The target is the transcriptional regulator MraZ from Bacillota.

Target sequence: MFIGEHFHTIDSKGRIIVPSKFRDELGDSFIVTKGLDNCLFVYPQNEWKRFEEKLRTLPLTSRDARAFVRLFFSGATECSLDKQGRINLPANLRQHAKIDKEVVTIGVSTRVEIWSKEEWDRYNDSDELSYDAIAEKMVELGI

Starting minibinder: SNLTEKQLLAILRYYAERGLIGHIVVFYVMNPDNPAIRKVIERVLAEAKDEEVKIVLRDFLKALD

Backbone model:
Amino acid sequence: MFIGEHFHTIDSKGRIIVPSKFRDELGDSFIVTKGLDNCLFVYPQNEWKRFEEKLRTLPLTSRDARAFVRLFFSGATECSLDKQGRINLPANLRQHAKIDKEVVTIGVSTRVEIWSKEEWDRYNDSDELSYDAIAEKMVELGI
Amino acid sequence: SNLTEKQLLAILRYYAERGLIGHIVVFYVMNPDNPAIRKVIERVLAEAKDEEVKIVLRDFLKALD
Repeated sequence: MFIGEHFHTIDSKGRIIVPSKFRDELGDSFIVTKGLDNCLFVYPQNEWKRFEEKLRTLPLTSRDARAFVRLFFSGATECSLDKQGRINLPANLRQHAKIDKEVVTIGVSTRVEIWSKEEWDRYNDSDELSYDAIAEKMVELGI
Repeated sequence: SNLTEKQLLAILRYYAERGLIGHIVVFYVMNPDNPAIRKVIERVLAEAKDEEVKIVLRDFLKALD
């Protein structure tokens, strides 16, 4: 289970450190792709296979669903940890997440997310509710 | 561990009202084995107005069959 926030920077070669507490569960190689917001989703190989298998059962007759799936899979890349616990983020992923220098890596239960610090702060200040925030709000309201 | 029917309904309504198709797809993939998922999808489909939302929700129902 992934939890917590970790603040890092990206280097001039596009590398970021993966928090040491995430490395055992992520494994030696894992999948990074474009997130639903201006962030990146990081999946252990087994979680990625589960996600892919469930998507494969969908007819995908919605044009917008096909566009999302195309973006999600075409942006996906396999990343491996180097000896220093770093991964190289491809330029297209850095562009999607608007990563310039400051990076926040967070645990979100079954996945890890990578955000620029600026986008993370903007997201937390916005009225947009995350999946977990919607669920928590419903409990708070007694629903 | 599983979200309740009310929680699932609130989440899916929120995304459906905003036409957030990617969020709807991820929502389904994360909850396909929840015993309430079919009922929730059917209720949101019945009230949905966005055509792309309707299409994706119908696709989910087909996948659950």

None of these binders has been made or assayed, so all structures and outcomes are computed predictions.

Design 1 makes the changes V29→Y and D59→I. Next to the starting binder, the first incumbent, it is predicted to bind far worse. Binder V29, in helix 2, nestles against target F51, K54 and L55, while binder D59, in helix 4, hydrogen-bonds to target T61. Tyrosine may be too bulky, and isoleucine has no polar side chain, but the variant cannot be placed reliably and neither change is isolated. Both are dropped.

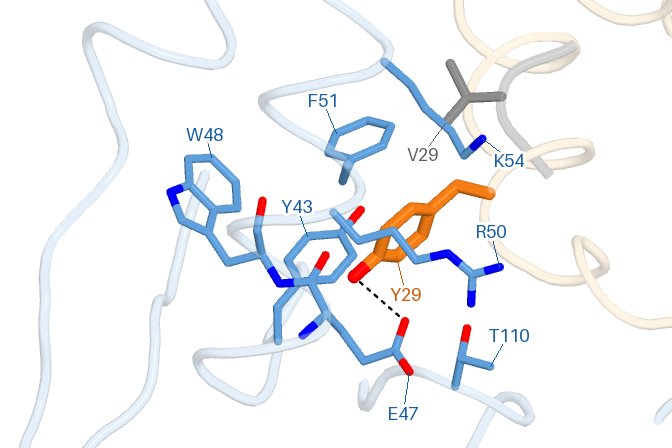
V29→Y near target R50, F51 and K54, with the old side chain gray, the new one orange and target residues blue. Here and below, any dashes link polar atoms that lie close in one sampled model; the text goes by what most predictions agree on, which may be fewer bonds.

Design 2, V56→L with D59→F, yields a binder expected to grip the target far less firmly than the incumbent. In helix 4, V56 only grazes target S62 and A65, and D59 lies along the target loop from P59 to T61. No dependable bound structure emerges. Lost hydrogen bonds or crowding against that loop could be responsible, and the incumbent stays.

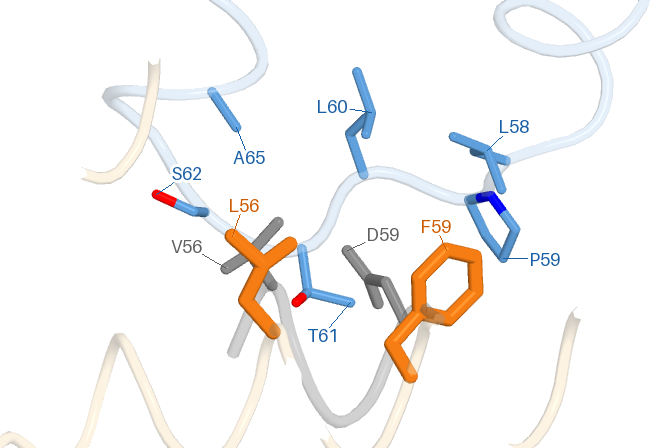
V56→L and D59→F beside target L58 through S62 and A65.

Design 3 combines A10→P and Y14→R, which, per the model, severely impair recognition of the target. In helix 1, A10 rests on target M138, while Y14 lies against target L129 and I134 and hydrogen-bonds to the L129 backbone. The new contacts are uncertain. Proline may disrupt the helix, though the lost aromatic ring could also matter. Neither change is kept.

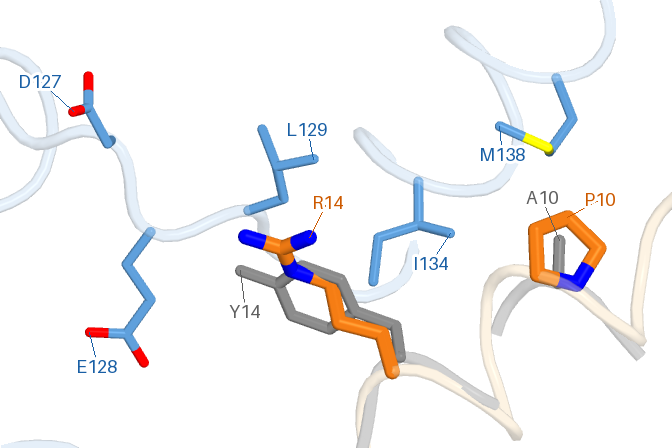
A10→P and Y14→R, laid onto the earlier design's pose, near target L129, I134 and M138.

Design 4 makes V56→E alone, and its predicted affinity sinks far below the incumbent's. The valine sits at the edge of target S62 and A65, whereas the glutamate variant finds no convincing placement. This spot may have little room for a longer, charged side chain that needs water or a partner. V56 stays.

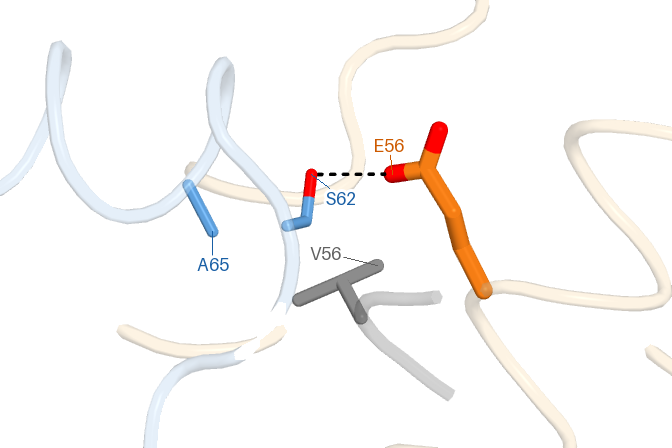
V56→E next to target S62 and A65.

Design 5 makes M30→E. Next to the incumbent, this variant is predicted to bind better. The helix 2 methionine only brushes target R111 and Y131, but glutamate forms a salt bridge with R111. Binder H23 also gains a hydrogen bond to target D37, and binder V26 reaches target F41. Pairing the arginine's positive charge plausibly seats the whole helix better. This becomes the incumbent.

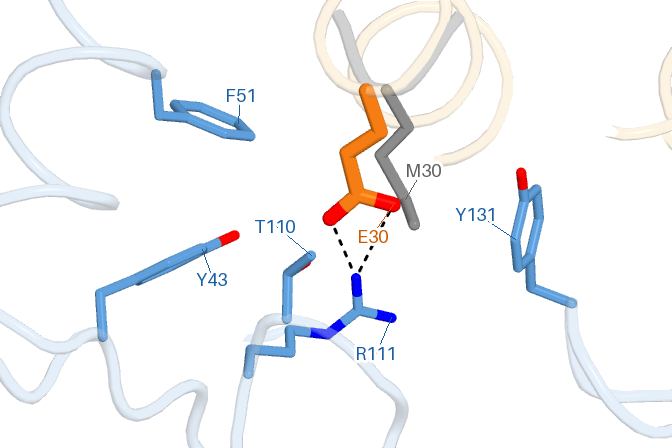
M30→E among target F51, R111 and Y131.

Design 6, G22→A with P32→Q, yields a binder modelled to grip more firmly than the incumbent. In helix 2, G22 scarcely meets target L36 and F68, while the alanine methyl settles on F68. Binder loop position 32 touches target K54 before and after. Elsewhere, binder D59 trades a backbone hydrogen bond at target L60 for one at S62, and binder A63 takes over its contact with target P59. Alanine may fill a gap and steady the helix, though its share is not isolated. Both changes carry forward.

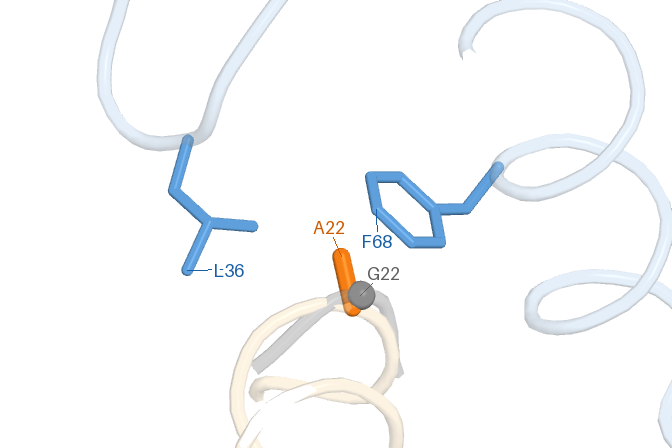
G22→A beside target L36 and F68.

Design 7 pairs Y14→R with L20→K, which, per the model, probably enhances recognition of the target. Binder Y14 hydrogen-bonds to the backbone of target E128 and L129 and leans on E128 and I134; arginine merely skims D127 through L129. Binder loop residue L20 has no lasting contact, but lysine forms a salt bridge with target E128. Binder V26 regains target F41, lost in design 6, and binder E30 meets target F51. The new charge pair may outweigh the lost tyrosine contacts. Both changes join the incumbent, which also makes proline the likelier problem in design 3.

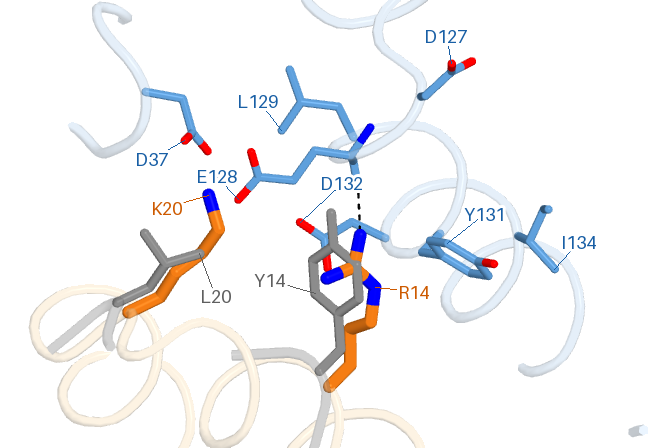
Y14→R and L20→K near target D127, E128, L129 and I134.

Design 8 makes L3→F and Y28→I, and its computed affinity falls below the incumbent's. Neither residue at binder loop position 3 holds a contact. In helix 2, Y28 rests on target L58, which isoleucine no longer reaches, and binder V25 and V56 lose target A65 and S62, respectively. The missing ring is the likelier cause. The pair is discarded.

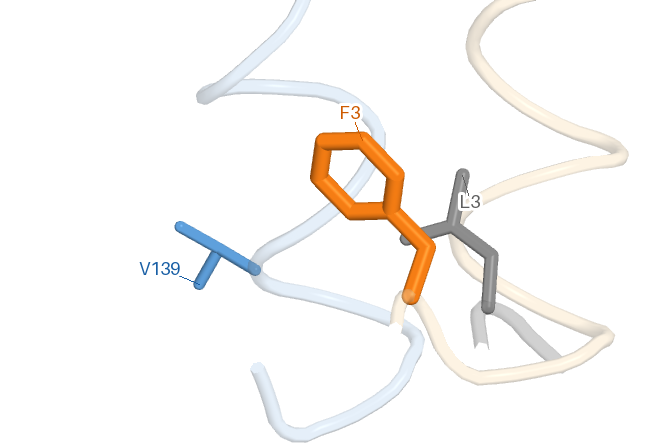
L3→F with target V139.

Design 9 carries D59→M and F60→I, both in helix 4. Next to the incumbent, it is predicted to bind far worse. Methionine spreads over target L58, P59, L60 and A65 but forfeits aspartate's hydrogen bonds to T61 and S62. Isoleucine keeps little of phenylalanine's contact with target L58, and binder E52 loses its bonds to the backbone of target R63 and D64. Nonpolar contact seems a poor substitute for this polar network. The incumbent stands.

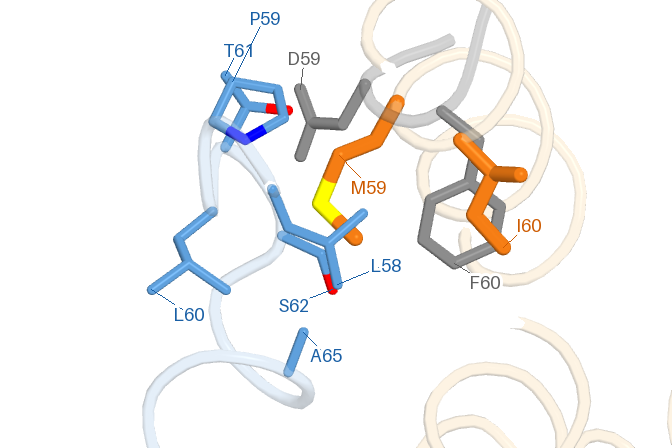
D59→M and F60→I along target L58 through S62 and A65.

Design 10, Q32→H, yields a binder expected to grip about as firmly as the incumbent. Either loop residue lies against target K54, suggesting some freedom of choice here. Binder D33 loses its salt bridge to that lysine at no evident cost. Q32 is retained.

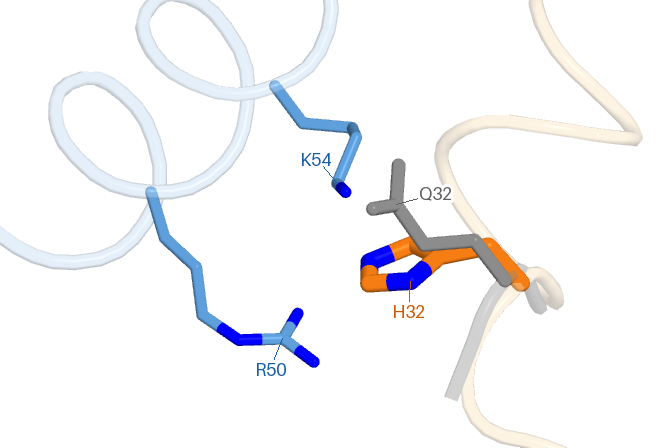
Q32→H near target R50 and K54.

Design 11 introduces R18→F and D33→W, which, per the model, probably impair recognition of the target. Binder R18, in helix 1, forms a salt bridge with target E128, and binder D33, in a loop, forms one with target K54. Phenylalanine still touches E128 and tryptophan grazes K54, but neither offers a complementary charge. Since design 10 tolerates losing the K54 bridge, the E128 bridge may matter more. Both changes are dropped.

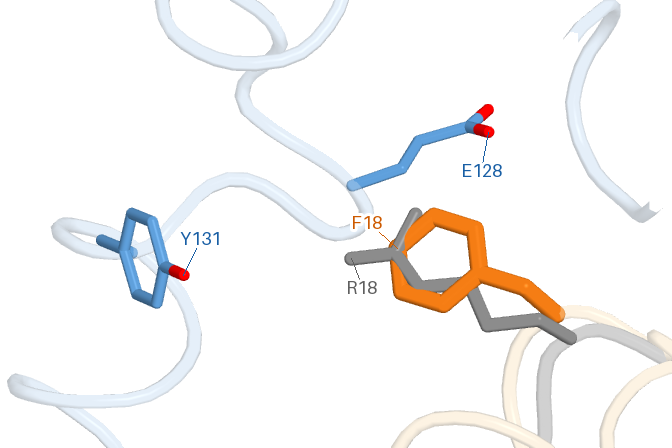
R18→F near target E128 and Y131.

Design 12 makes V29→W and V56→H, and its predicted affinity drops far below the incumbent's. Binder V29 fits against target F51, K54 and L55, and binder V56 now rests on target S62. The variant has no trustworthy bound arrangement. Every design that enlarges either valine fares badly, consistent with tight space at both sites, although position 29 is never changed alone. The valines stay.

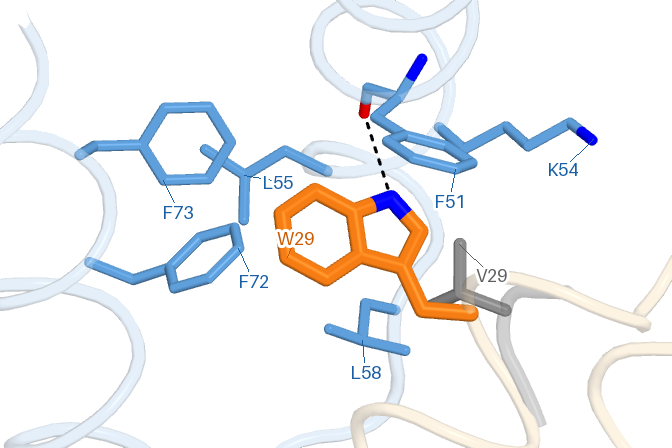
V29→W among target F51, K54, L55 and L58.

Design 13 makes only D59→T. Next to the incumbent, it is computed to bind far worse. Aspartate hydrogen-bonds to the side chain of target T61 and the backbone of T61 and S62, whereas threonine just touches target P59. Binder E52 also loses its hold on target D64. Being small and polar is apparently not enough: the loop seems to need a carboxylate, which can accept several hydrogen bonds at once. D59 stays.

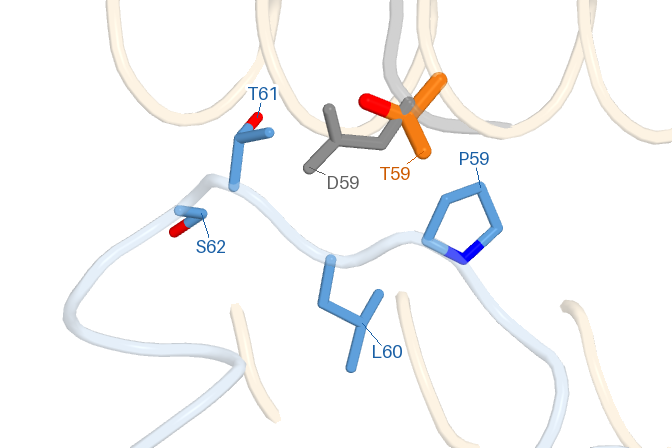
D59→T beside target P59, L60, T61 and S62.

Design 14, F60→K, yields a binder predicted to hold the target far less firmly than the incumbent. The helix 4 phenylalanine lies against target L58, and with lysine the docking becomes unreliable. A charge is a poor partner for leucine, and the ring may also support the binder's own fold. The change is rejected.

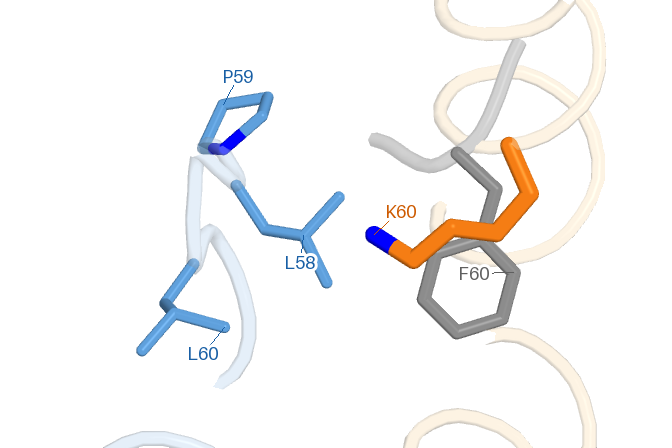
F60→K next to target L58, P59 and L60.

Design 15 makes R14→K, which, per the model, probably leaves recognition of the target intact. The helix 1 arginine only skims target D127, E128 and L129, while lysine hydrogen-bonds to the D127 backbone. That bond brings no clear gain, perhaps because water competes for it. R14 remains.

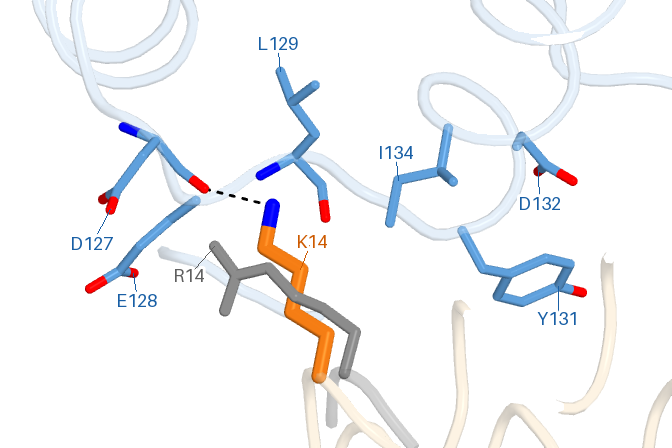
R14→K near target D127, E128 and L129.

Design 16 combines R14→M and I21→E, and its modelled affinity sinks far below the incumbent's. Methionine gains contact with target L129 and I134. In helix 2, I21 lies over target D64 and A65; glutamate loses A65 and brings a negative charge close to D64. Binder E52 also loses its bond to the D64 backbone. Since position 14 accepts tyrosine, arginine and lysine, repulsion at position 21 is the likelier cause. Neither change is kept.

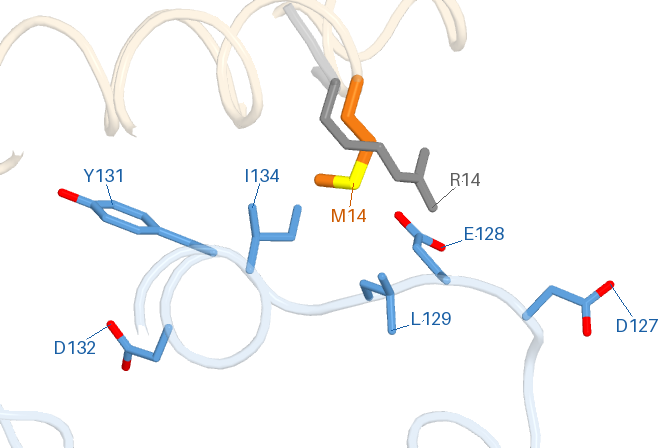
R14→M near target E128, L129 and I134.

Design 17 carries H23→R and V25→I, both in helix 2. Next to the incumbent, it is expected to bind far worse. Arginine keeps histidine's contact with target L36 and replaces its hydrogen bond to D37 with a salt bridge. Isoleucine, like valine, touches target A65 and F68. These local contacts do not explain the drop. However, binder V26, E30 and V56 lose packing against target F41, F51 and S62, respectively, so added bulk may unseat the binder. The incumbent holds.

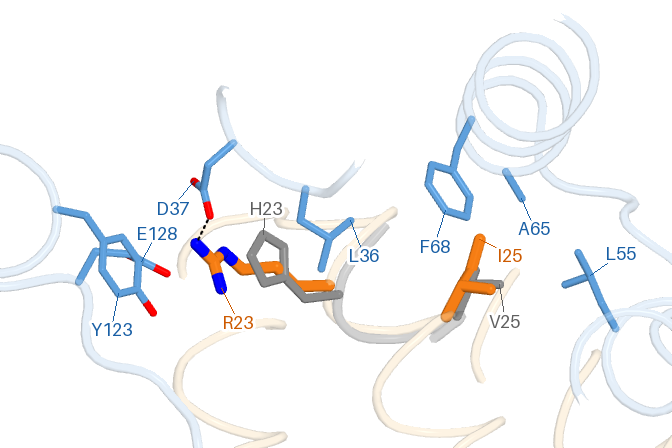
H23→R and V25→I among target L36, D37, A65 and F68.

Design 18, E52→N with D59→A, yields a binder predicted to grip far less firmly than the incumbent. In helix 4, E52 hydrogen-bonds to target S62 and the backbone of R63 and D64, despite the nearby charge of D64. Asparagine keeps no lasting contact, and alanine touches only target P59, giving up aspartate's bonds to T61 and S62. Removing both carboxylates plausibly releases this target loop. Both changes are discarded.

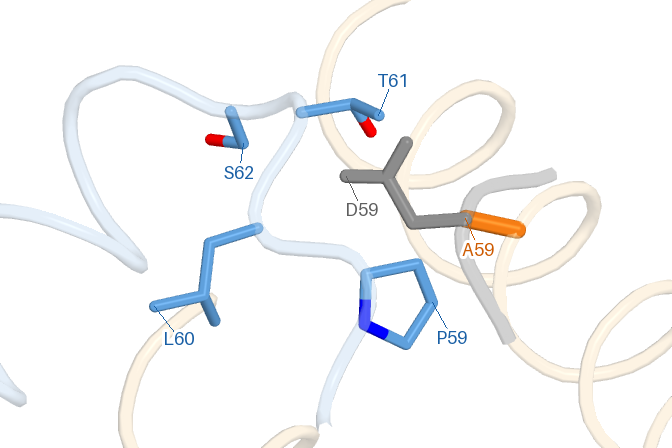
D59→A beside target P59 through S62.

The best binder overall is design 7, which carries Y14→R, L20→K, G22→A, M30→E and P32→Q. It is predicted to bind far better than the starting binder, with a confidently modelled interface.

Final sequence: SNLTEKQLLAILRRYAERGKIAHIVVFYVENQDNPAIRKVIERVLAEAKDEEVKIVLRDFLKALD

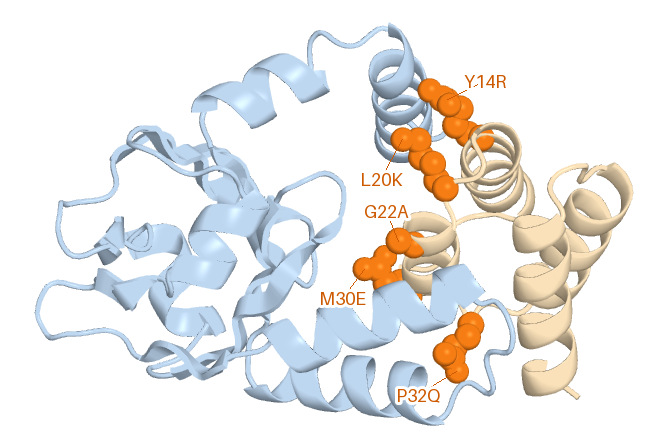
The whole final complex, with the target pale blue, the binder pale orange and side chains that differ from the start as orange spheres.

The predictions favor a binder whose helix 2 lays compact nonpolar side chains on the target's hydrophobic surface: A22 and V25 on target F68, V26 among target L36, F41, F51 and F68, and V29 against target F51 and L55. Binder I21 covers target D64 and A65, and binder H23 bonds to target D37. Aromatic rings at binder positions 28 and 60 appear to suit target L58. In helix 4, the carboxylates of E52 and D59 hold the target stretch from T61 to D64, with the most direct evidence for D59.

Around this core, the predictions favor complementary charges: binder E30 for target R111, and binder R18 and K20 for target E128. Binder positions 14 and 32 allow some variety. They disfavor replacing D59 or putting glutamate at 56 or lysine at 60. On the weaker evidence of paired changes, they also disfavor proline in helix 1, an acid at 21 beside target D64, and extra bulk at binder positions 23, 25, 29 and 56.